Designing a minibinder against a class A beta-lactamase domain protein

The target is a class A beta-lactamase catalytic domain-containing protein from Geminocystaceae.

Target sequence: MVKWFRRDFLSILTLASAGTFFTPMISKAINSDDLEAKIFPLFTNLPGKSTMKIKAVSQGNSMDVSLNSDIPLFCGSSFKVFVLTVFLRQMEEGKVNFEEELVINDEMRVLSSPVFGGVSGKTTALIALEAMMMHSDNTATDLIMAYVTPQAVREFIAEIGLANTLIPDSISVMFSYLLGAKNGEDWGWEKINQEMNSPNLPARSIINQEQSSITEGAATPSASSTDFVNFYSRALQGEFFKQEETLTEFKRILRLPAILDKFIPSGAIGYVKGGSIDLQPQYALCLAGGVNFSADTWAYYSFMINWEDSTGKETANISSNFLNSVKASLKIIENAIYNGR

Starting binder: MSFEGLNKEEFKEALKESLREFGERHKSSPAFREENIEKYVEKLMELYEKGNEDKFFEEFAEIFENVEDVEDQIRTIMVVYFAYDFYKFFKER

Backbone model:
């Protein structure tokens, strides 16, 4: 029912049923103008700025639908997938493992930490990775980032060619910046919490392009939809991992987020890391990941929206419409894949 | 499969299976023992029928009030948030 319930068991049963002599394929030229005509209005009719990209692949054939996909937007927590990937790569190098002890305390504590926010003590890296990816726990994120280093994450992003992807050194540094600190300064939990409750919050943009090197973190996380699709199309096929077991864990963790059930087509296996910010008047949503429709049929996707809402009264409606547009886009792609037979 | 169209018993079984699958990597934890999974599912159904979202975390977490080990507290919190995600899905459907 939830993401786990949609595992291979259902896929195996569906594929074994009668009547189909061939896998869904992109076997005839599907006019990309027809797909664009159906998909682009789903985003251009939304307020603010949206980007999207879907790359679907079946048996070596591909299709691509892209809207503003090279323009970086604030991606929120969606960058945490790079932190996960670097951890898993360091694990294959023997530098870390899932049983590593991490210490939860107020020195490392961060806002928006639904799992770690109320506890102190020791935990494992595996639990922190799961909390980071499943619930977007920011304390877990900063614990893992400190452990693998933000420099190693930036080096990975550069190594794989993601030219329009910038990350902060930590979530705590990002919140410090948004609340008035200099870029790279970390105010720590107590001051961030005090300033967040202040009646006079500074007006700082969530889009910040100050970082341009692998030696310095950006103030805020941003990415293009092209960069997310580039990453996921390679990562979900195991390009960044030497061992099948590592890819299995990568995929397992990316299936944990409950939001998958809101937009992944029924019967497909979805993978996601979402991102958002609600810092009135600035808002953002990001959904990036992959969909496995059948054994050799995938779509890799990124959908991002940044908008302003000075009262906050339209944000729930805009968020709902964006999610519906994401769902509709993936369904249109699924239909194009299967109807092309 | 979505939660839409499931009767109460089908939903309970789907939730149990989801918790078992998540717990595969945490089998030694008391949080994922079968008897505790059944308690979580029964508590979630109780809170769903009451419709008291404002007290969900307080009432659900009372199942785990005496957990002394920090790692087990963290696993308990993850279970509580997992159950809350299901509660929201079920209420929204």
């Amino acid at each position: 029912m939830v993401k786990w319930f949609r595992r291979d068991f259902l896929s195996i049963l569906t594929l074994a049923s009668a009547g189909t002599f061939f896998t869904p394929m992109i076997s005839k030229a599907i006019n990309s103008d027809d797909l664009e005509a159906k998909i682009f209005p789903l985003f251009t009719n939304l307020p603010g700025k949206s980007t999207m990209k879907i790359k679907a692949v079946s048996q070596g054939n591909s299709m691509d639908v892209s809207l503003n996909s090279d323009i970086p937007l604030f991606c929120g927590s969606s960058f945490k997938v790079f932190v996960l990937t670097v951890f898993l790569r360091q694990m294959e190098e023997g530098k870390v493992n899932f049983e590593e002890e991490l210490v939860i305390n107020d020195e490392m504590r961060v806002l928006s930490s639904p799992v770690f926010g109320g506890v102190s003590g020791k935990t494992t890296a595996l639990i922190a990775l799961e909390a980071m990816m499943m619930h977007s726990d920011n304390t877990a994120t900063d614990l893992i980032m400190a452990y693998v280093t933000p420099q190693a994450v930036r080096e990975f992003i550069a190594e794989i060619g993601l030219a329009n992807t910038l990350i902060p050194d930590s979530i705590s540094v990002m919140f410090s910046y948004l609340l008035g600190a200099k870029n790279g300064e970390d105010w720590g939990w107590e001051k961030i919490n005090q300033e967040m409750n202040s009646p006079n919050l500074p007006a700082r943009s969530i889009i910040n392009q100050e970082q341009s090197s692998i030696t310095e973190g950006a103030a805020t996380p941003s990415a293009s939809s092209t960069d997310f699709v580039n990453f996921y199309s390679r990562a979900l096929q195991g390009e960044f991992f030497k061992q099948e077991e590592t890819l299995t864990e990568f995929k397992r963790i990316l299936r944990l987020p409950a939001i998958l059930d809101k937009f992944i087509p029924s019967g497909a296996i979805g993978y996601v890391k979402g991102g958002s910010i609600d810092l009135q008047p600035q808002y953002a949503l990001c959904l990036a990941g992959g969909v496995n429709f059948s054994a050799d049929t995938w779509a890799y996707y990124s959908f991002m929206i940044n908008w302003e809402d000075s009262t906050g009264k339209e944000t729930a409606n805009i968020s709902s419409n964006f999610l519906n547009s994401v769902k509709a886009s993936l369904k249109i792609i699924e239909n194009a894949i299967y109807n092309g037979r | 499969m979505s939660f839409e169209g499931l009767n109460k018993e089908e939903f309970k079984e789907a939730l149990k299976e989801s918790l078992r699958e998540f717990g595969e990597r945490h089998k030694s934890s008391p949080a994922f023992r079968e008897e505790n999974i059944e308690k979580y599912v029964e508590k979630l159904m109780e809170l769903y029928e009451k419709g008291n979202e404002d007290k969900f975390f307080e009432e659900f977490a009372e199942i785990f009030e005496n957990v002394e080990d920090v790692e087990d507290q963290i696993r308990t919190i993850m279970v509580v948030y997992f159950a809350y995600d299901f509660y929201k899905f079920f209420k929204e459907r």

Every structure and every change in binding described here is a prediction, not a measurement.

What do the binder changes E17F and F86S do to affinity for the target? They are predicted to reduce it, so the starting design remains the current lead. Neither E17, in helix 1, nor F86, in helix 4, has a steady target contact, and the altered binder cannot be placed with confidence. The contacts don't explain the loss.

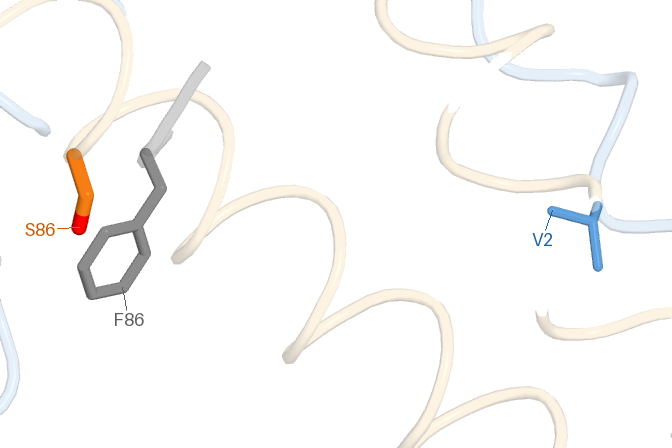
F86S near target V2, with the old side chain in gray, the new one in orange and the target in blue. These views use one predicted model apiece and draw its polar contacts as dashes; only those that persist from model to model count as bonds in the text.

After L6V and F86M, does the binder hold the target more or less avidly? Less avidly, the prediction suggests. L6, in a loop, also lacks a steady partner, and the pose is again uncertain. Both designs remove the binder's F86 ring, which might support its fold, but neither tests that change alone.

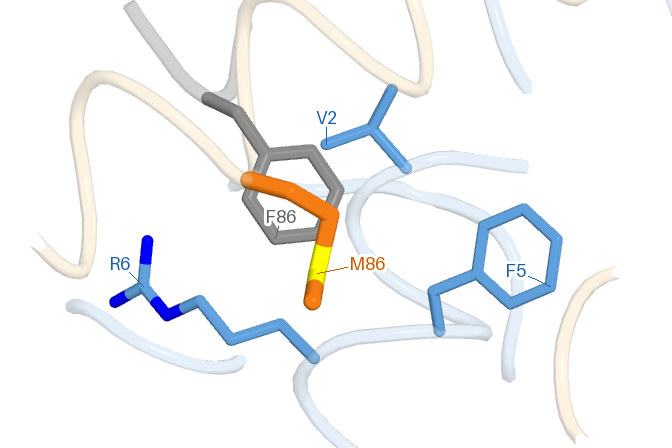
F86M with target V2, F5 and R6.

Does Y81L leave the binder binding better or worse than the current lead? Better, by prediction, and this design takes over. The helix 4 tyrosine rests against target P114 and H135, and leucine keeps both partners while the pose shifts. A smaller side chain may let the helix settle more comfortably there.

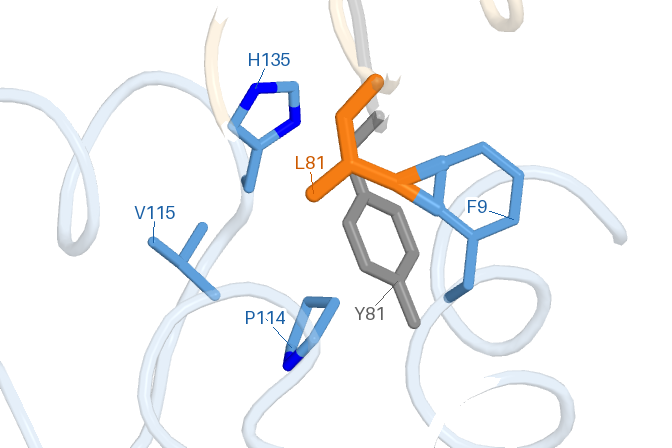
Y81L with target F9, P114, V115 and H135, the old binder overlaid on the new pose.

Weaker or stronger: the binder with F60L and E71L? Much weaker, as modelled. In the current lead, F60 in helix 3 touches target F5, and E71 in helix 4 touches target T123. The new design has no reliable pose. Losing an aromatic contact or a surface charge could matter, but the two cannot be separated.

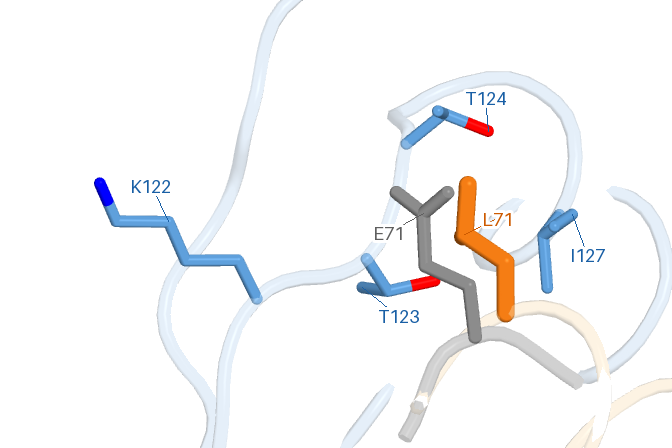
E71L with target K122, T123, T124 and I127.

Would S2Q and D85V improve, impair or maintain binding? They likely impair it badly. The binder's loop residue S2 only grazes target D261, while D85 in helix 4 lies against target A258. With the changes, no trustworthy pose emerges. Valine is poorly suited to helices and cannot hydrogen bond through its side chain, either of which might contribute.

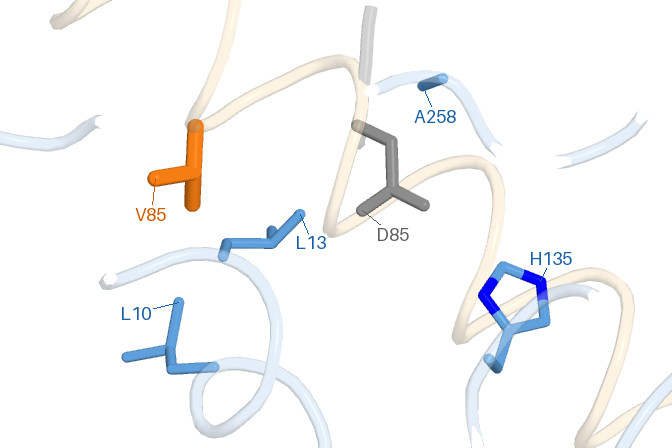
D85V with target L10, L13, H135 and A258, the variant overlaid on the earlier pose.

What does S2N alone do to affinity? It leaves predicted affinity about where it was, and is not kept. Like serine, asparagine brushes target D261, and it also lightly reaches target S266. The pose shifts and binder R25 meets target L126, but swapping these small polar residues seems to matter little.

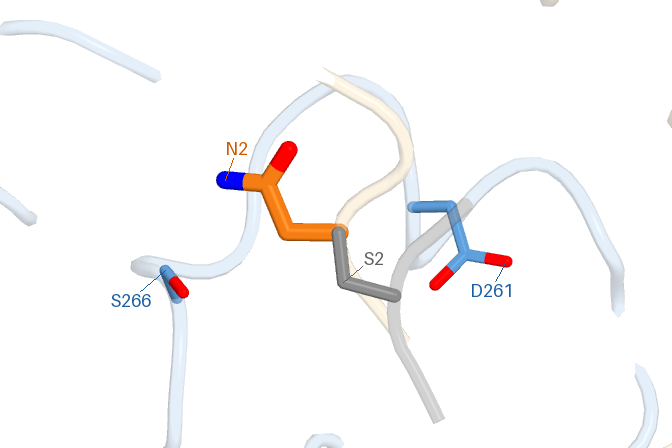
S2N with target D261 and S266.

With M78L and F82Y, is binding more or less avid? More avid, the model suggests, and both changes join the current lead. In helix 4, M78 contacts target V115, E130 and A131, whereas leucine turns to target M134. Y82 keeps the phenylalanine's contact with M134 and adds target L256, and binder R25 gains target L126. Better coverage of the nonpolar patch around M134 may explain the gain, though neither change can claim it alone.

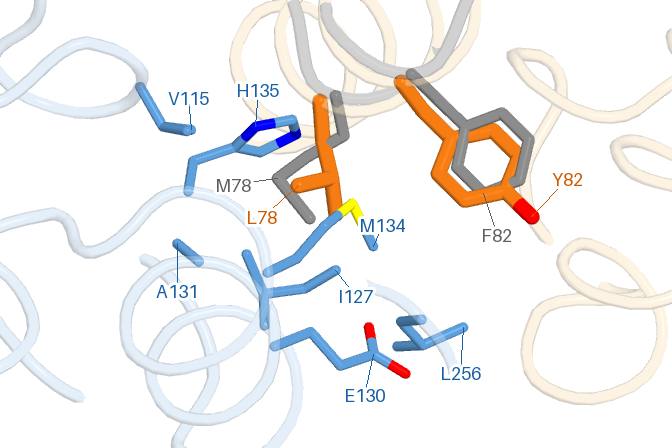
M78L and F82Y with target V115, I127, E130, A131, M134, H135 and L256.

Is the binder better or worse off with L81E and E92L? Neither: computed binding is about equal, so the current lead stands. E81 still meets target P114 and H135, but trades target F5 and V115 for W4. Near the end of helix 4, L92 gives up the glutamate's faint contact with target L13. Elsewhere, binder F90 gains a contact while F57 and F64 lose theirs. Position 81 apparently tolerates a charge, at least in this pairing.

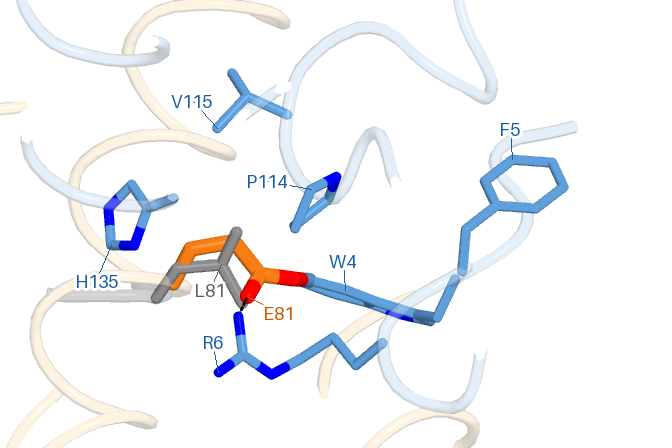
L81E with target W4, F5, R6, P114, V115 and H135.

Weaker or stronger with E4F and E58D? Far weaker, by prediction. The binder's loop residue E4 lightly touches target D261 and K327, and E58 in helix 3 skims target V2. Neither replacement holds a steady contact. Binder F3 also loses its packing and backbone hydrogen bond with D261, and binder F22 loses target E130. Dislodging the binder's opening loop may be part of the cost.

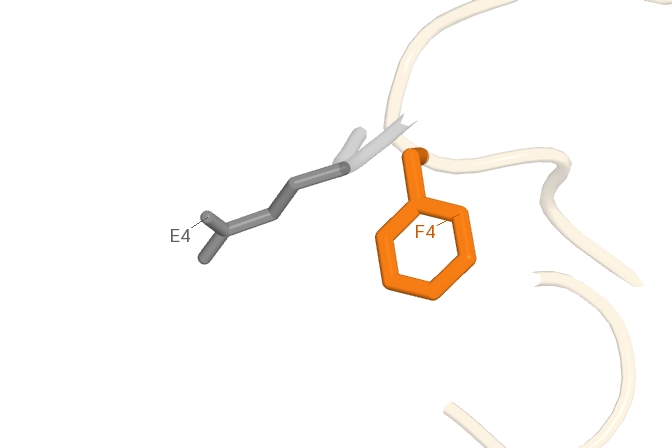
E4F, with the old binder overlaid on the new pose and no target residue near enough to draw.

Do F22L and E92R improve, impair or maintain binding? They are expected to impair it severely. F22 in helix 1 spans target E130, M134 and L256, while leucine reaches only L256. R92 trades a slight contact with target L13 for equally slight ones with T14 and S17. The lost M134 contact could matter, as could the charge reversal at 92, and this design cannot tell them apart.

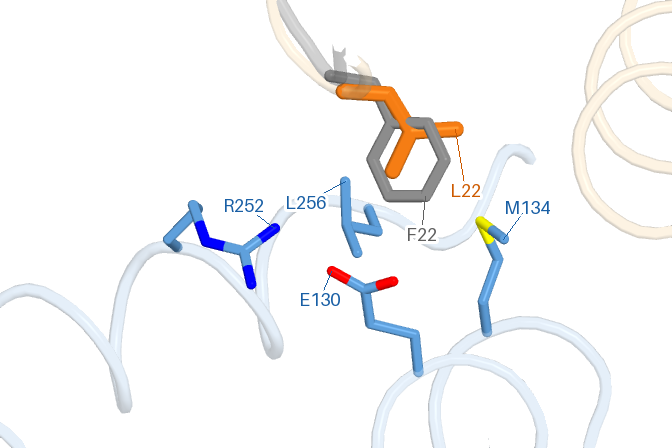
F22L with target E130, M134, R252 and L256.

How do D85N and F89A affect affinity? Predicted affinity hardly moves, and neither is kept. N85 preserves the aspartate's hydrogen bond to target H135, so the charge seems dispensable. Further along helix 4, F89 lies against target A258, I259 and K262, and alanine retains only K262. Binder L78 gains contact with target E130 and a backbone hydrogen bond to H135, perhaps offsetting that loss.

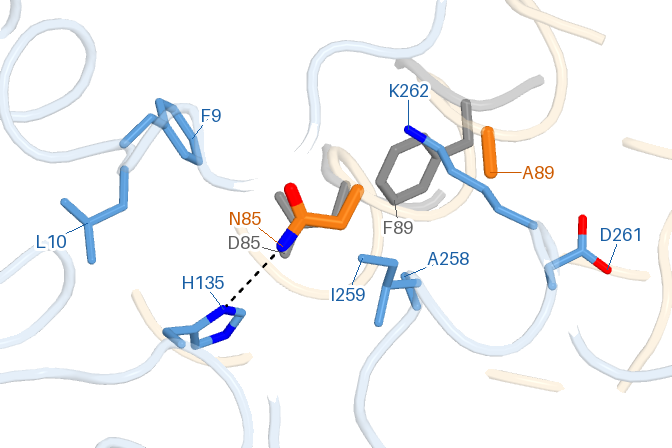
F89A and D85N with target F9, L10, H135, A258, I259, D261 and K262.

After I77L, does the binder grip more or less avidly? Less avidly, in the prediction. The helix 4 isoleucine touches target F5 and V115, but leucine keeps only V115, and binder F64 loses target M1. The two side chains are equal in size, so the position of the branch probably matters here.

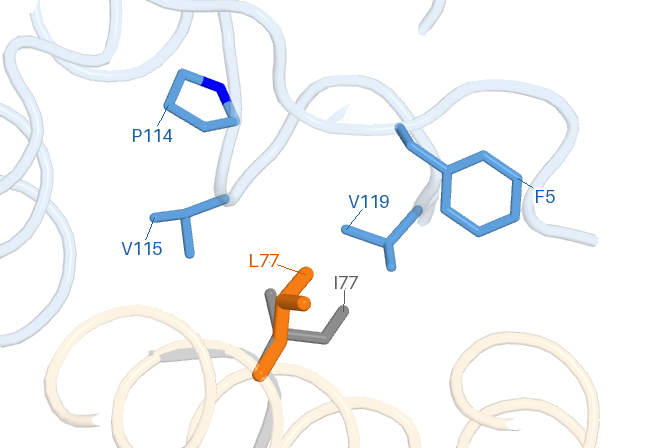
I77L with target F5, P114, V115 and V119.

Do R75L and F89I leave binding better or worse than in the current lead? Better, as computed, and both carry forward. In helix 4, L75 keeps the arginine's contact with target I127, offering that nonpolar residue a matching partner. I89 holds target A258 and K262 and exchanges I259 for L13. Binder D54 gains a salt bridge with target R6, E71 reaches target I127 and L81 reaches target F9, while binder H26 loses I127 and Y82 loses target L256. With so much moving, the credit cannot be assigned.

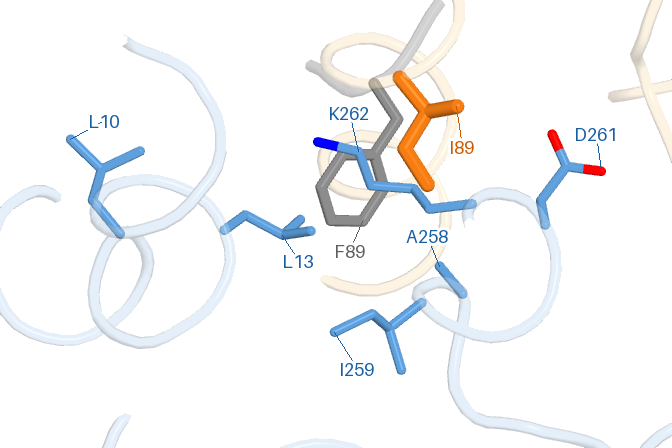
F89I with target L10, L13, A258, I259, D261 and K262.

Weaker or stronger with F22L and I74V? Neither, by prediction, so the current lead stays. This time L22 keeps target M134 as well as L256, losing only E130. In helix 4, V74 retains the isoleucine's contacts with target F116 and V119 and adds I127. F22L is evidently tolerable here, so its earlier showing may reflect E92R or the different surroundings.

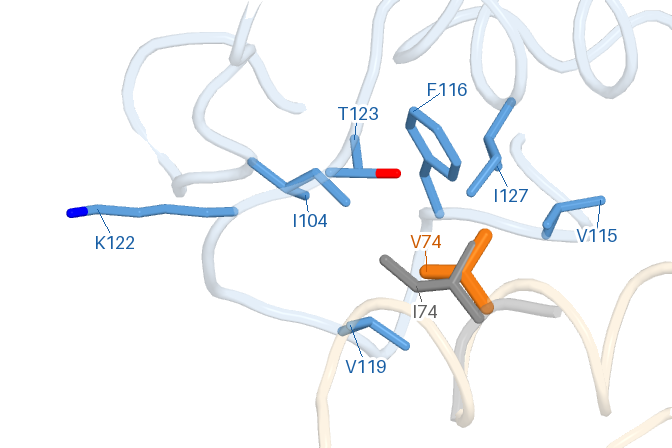
I74V with target I104, V115, F116, V119, K122, T123 and I127.

Would K8L and I74L improve, impair or maintain binding? They likely improve it, and this design becomes the current lead. Position 8, in helix 1, has no steady target contact before or after. L74 keeps target F116 and V119 and extends to I104, V115, T123 and I127, although binder L81 and Y84 lose target F9. Fuller packing in this largely hydrophobic pocket is a plausible cause, but K8L could contribute indirectly.

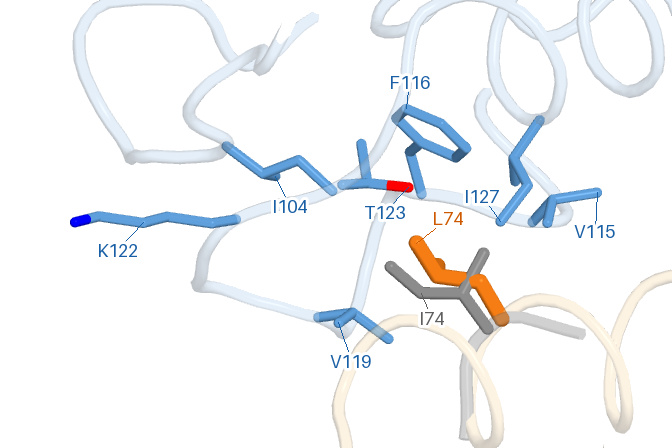
I74L with target I104, V115, F116, V119, K122, T123 and I127.

What do A31V and Y84E do to affinity? They lower it, according to the model. Neither the loop position 31 nor position 84 in helix 4 steadily touches the target in either form. Yet binder E4 loses a salt bridge to target K327, L78 its backbone hydrogen bond to target H135, and D85 its contact with target L13, while E71 gains target T123. The effect appears indirect, and its source is unclear.

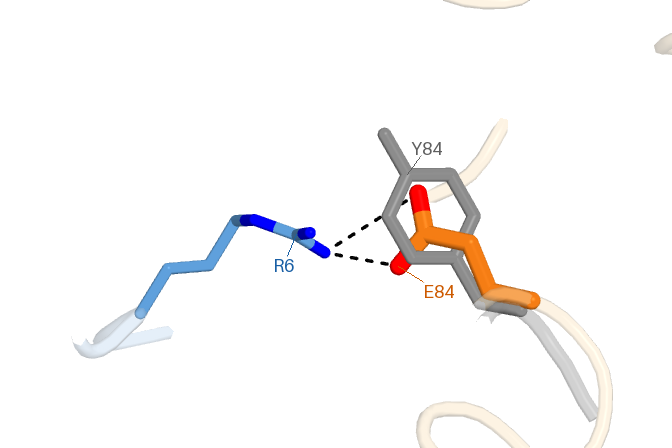
Y84E near target R6.

With D54Y and L74N, is binding more or less avid? Far less avid, the prediction indicates. In helix 3, Y54 reaches target L10, where the aspartate has no steady partner. N74 keeps target F116 and hydrogen bonds to T123, but gives up I104, V115, V119 and I127. Binder S2 and E4 also lose their polar links to target D261 and K327. A polar amide in a greasy pocket is the likeliest culprit, though D54Y may share the blame.

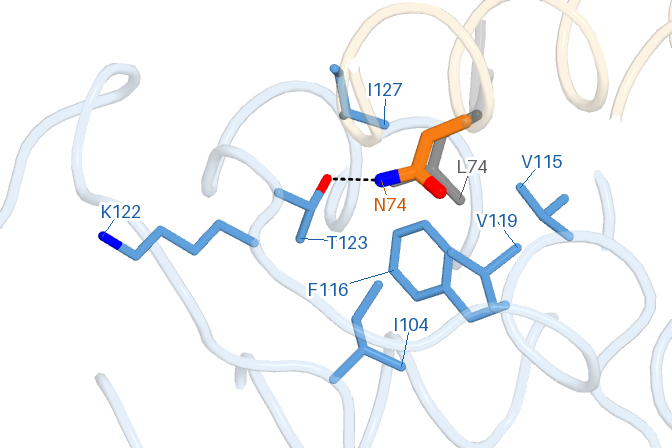
L74N with target I104, V115, F116, V119, K122, T123 and I127.

The best design overall carries K8L, I74L, R75L, M78L, Y81L, F82Y and F89I, and is predicted to bind far better than the starting binder, with a confidently modelled interface.

Final binder: MSFEGLNLEEFKEALKESLREFGERHKSSPAFREENIEKYVEKLMELYEKGNEDKFFEEFAEIFENVEDVEDQLLTILVVLYAYDFYKIFKER

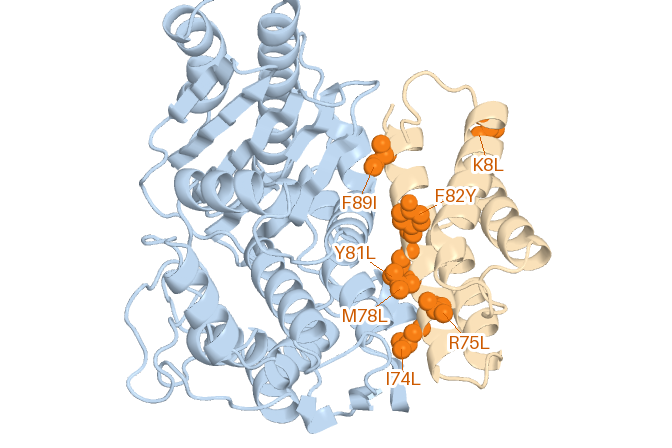
The final complex, with the target in pale blue, the binder in pale orange and the changed side chains as orange spheres.

For this target, the predictions favor a largely hydrophobic face on binder helix 4. They prefer leucine at 74, in the pocket around target F116 and V119, and isoleucine at 77, beside target V115. Leucine beats tyrosine at 81, against target P114 and H135. L75 against target I127, L78 and Y82 against target M134, and I89 near target A258 complete the face, though each arrives in a paired change.

Around that face, the favored design keeps binder F22 against target M134 and L256, along with a polar rim. Binder S2 and F3 hydrogen bond to target D261, and H26 to target E130. Salt bridges join binder E4, E21, R25, E92 and R93 to target K327, R255, E249, K262 and D261, respectively. Most of these links are not tested individually.

The clearest change to avoid is I77L. Paired changes also argue for caution with a polar residue at binder position 74, valine at 85, arginine at 92, and the loss of E4, F60, E71 or F86. Even residues without a steady target contact deserve care, since changing them can lower predicted binding.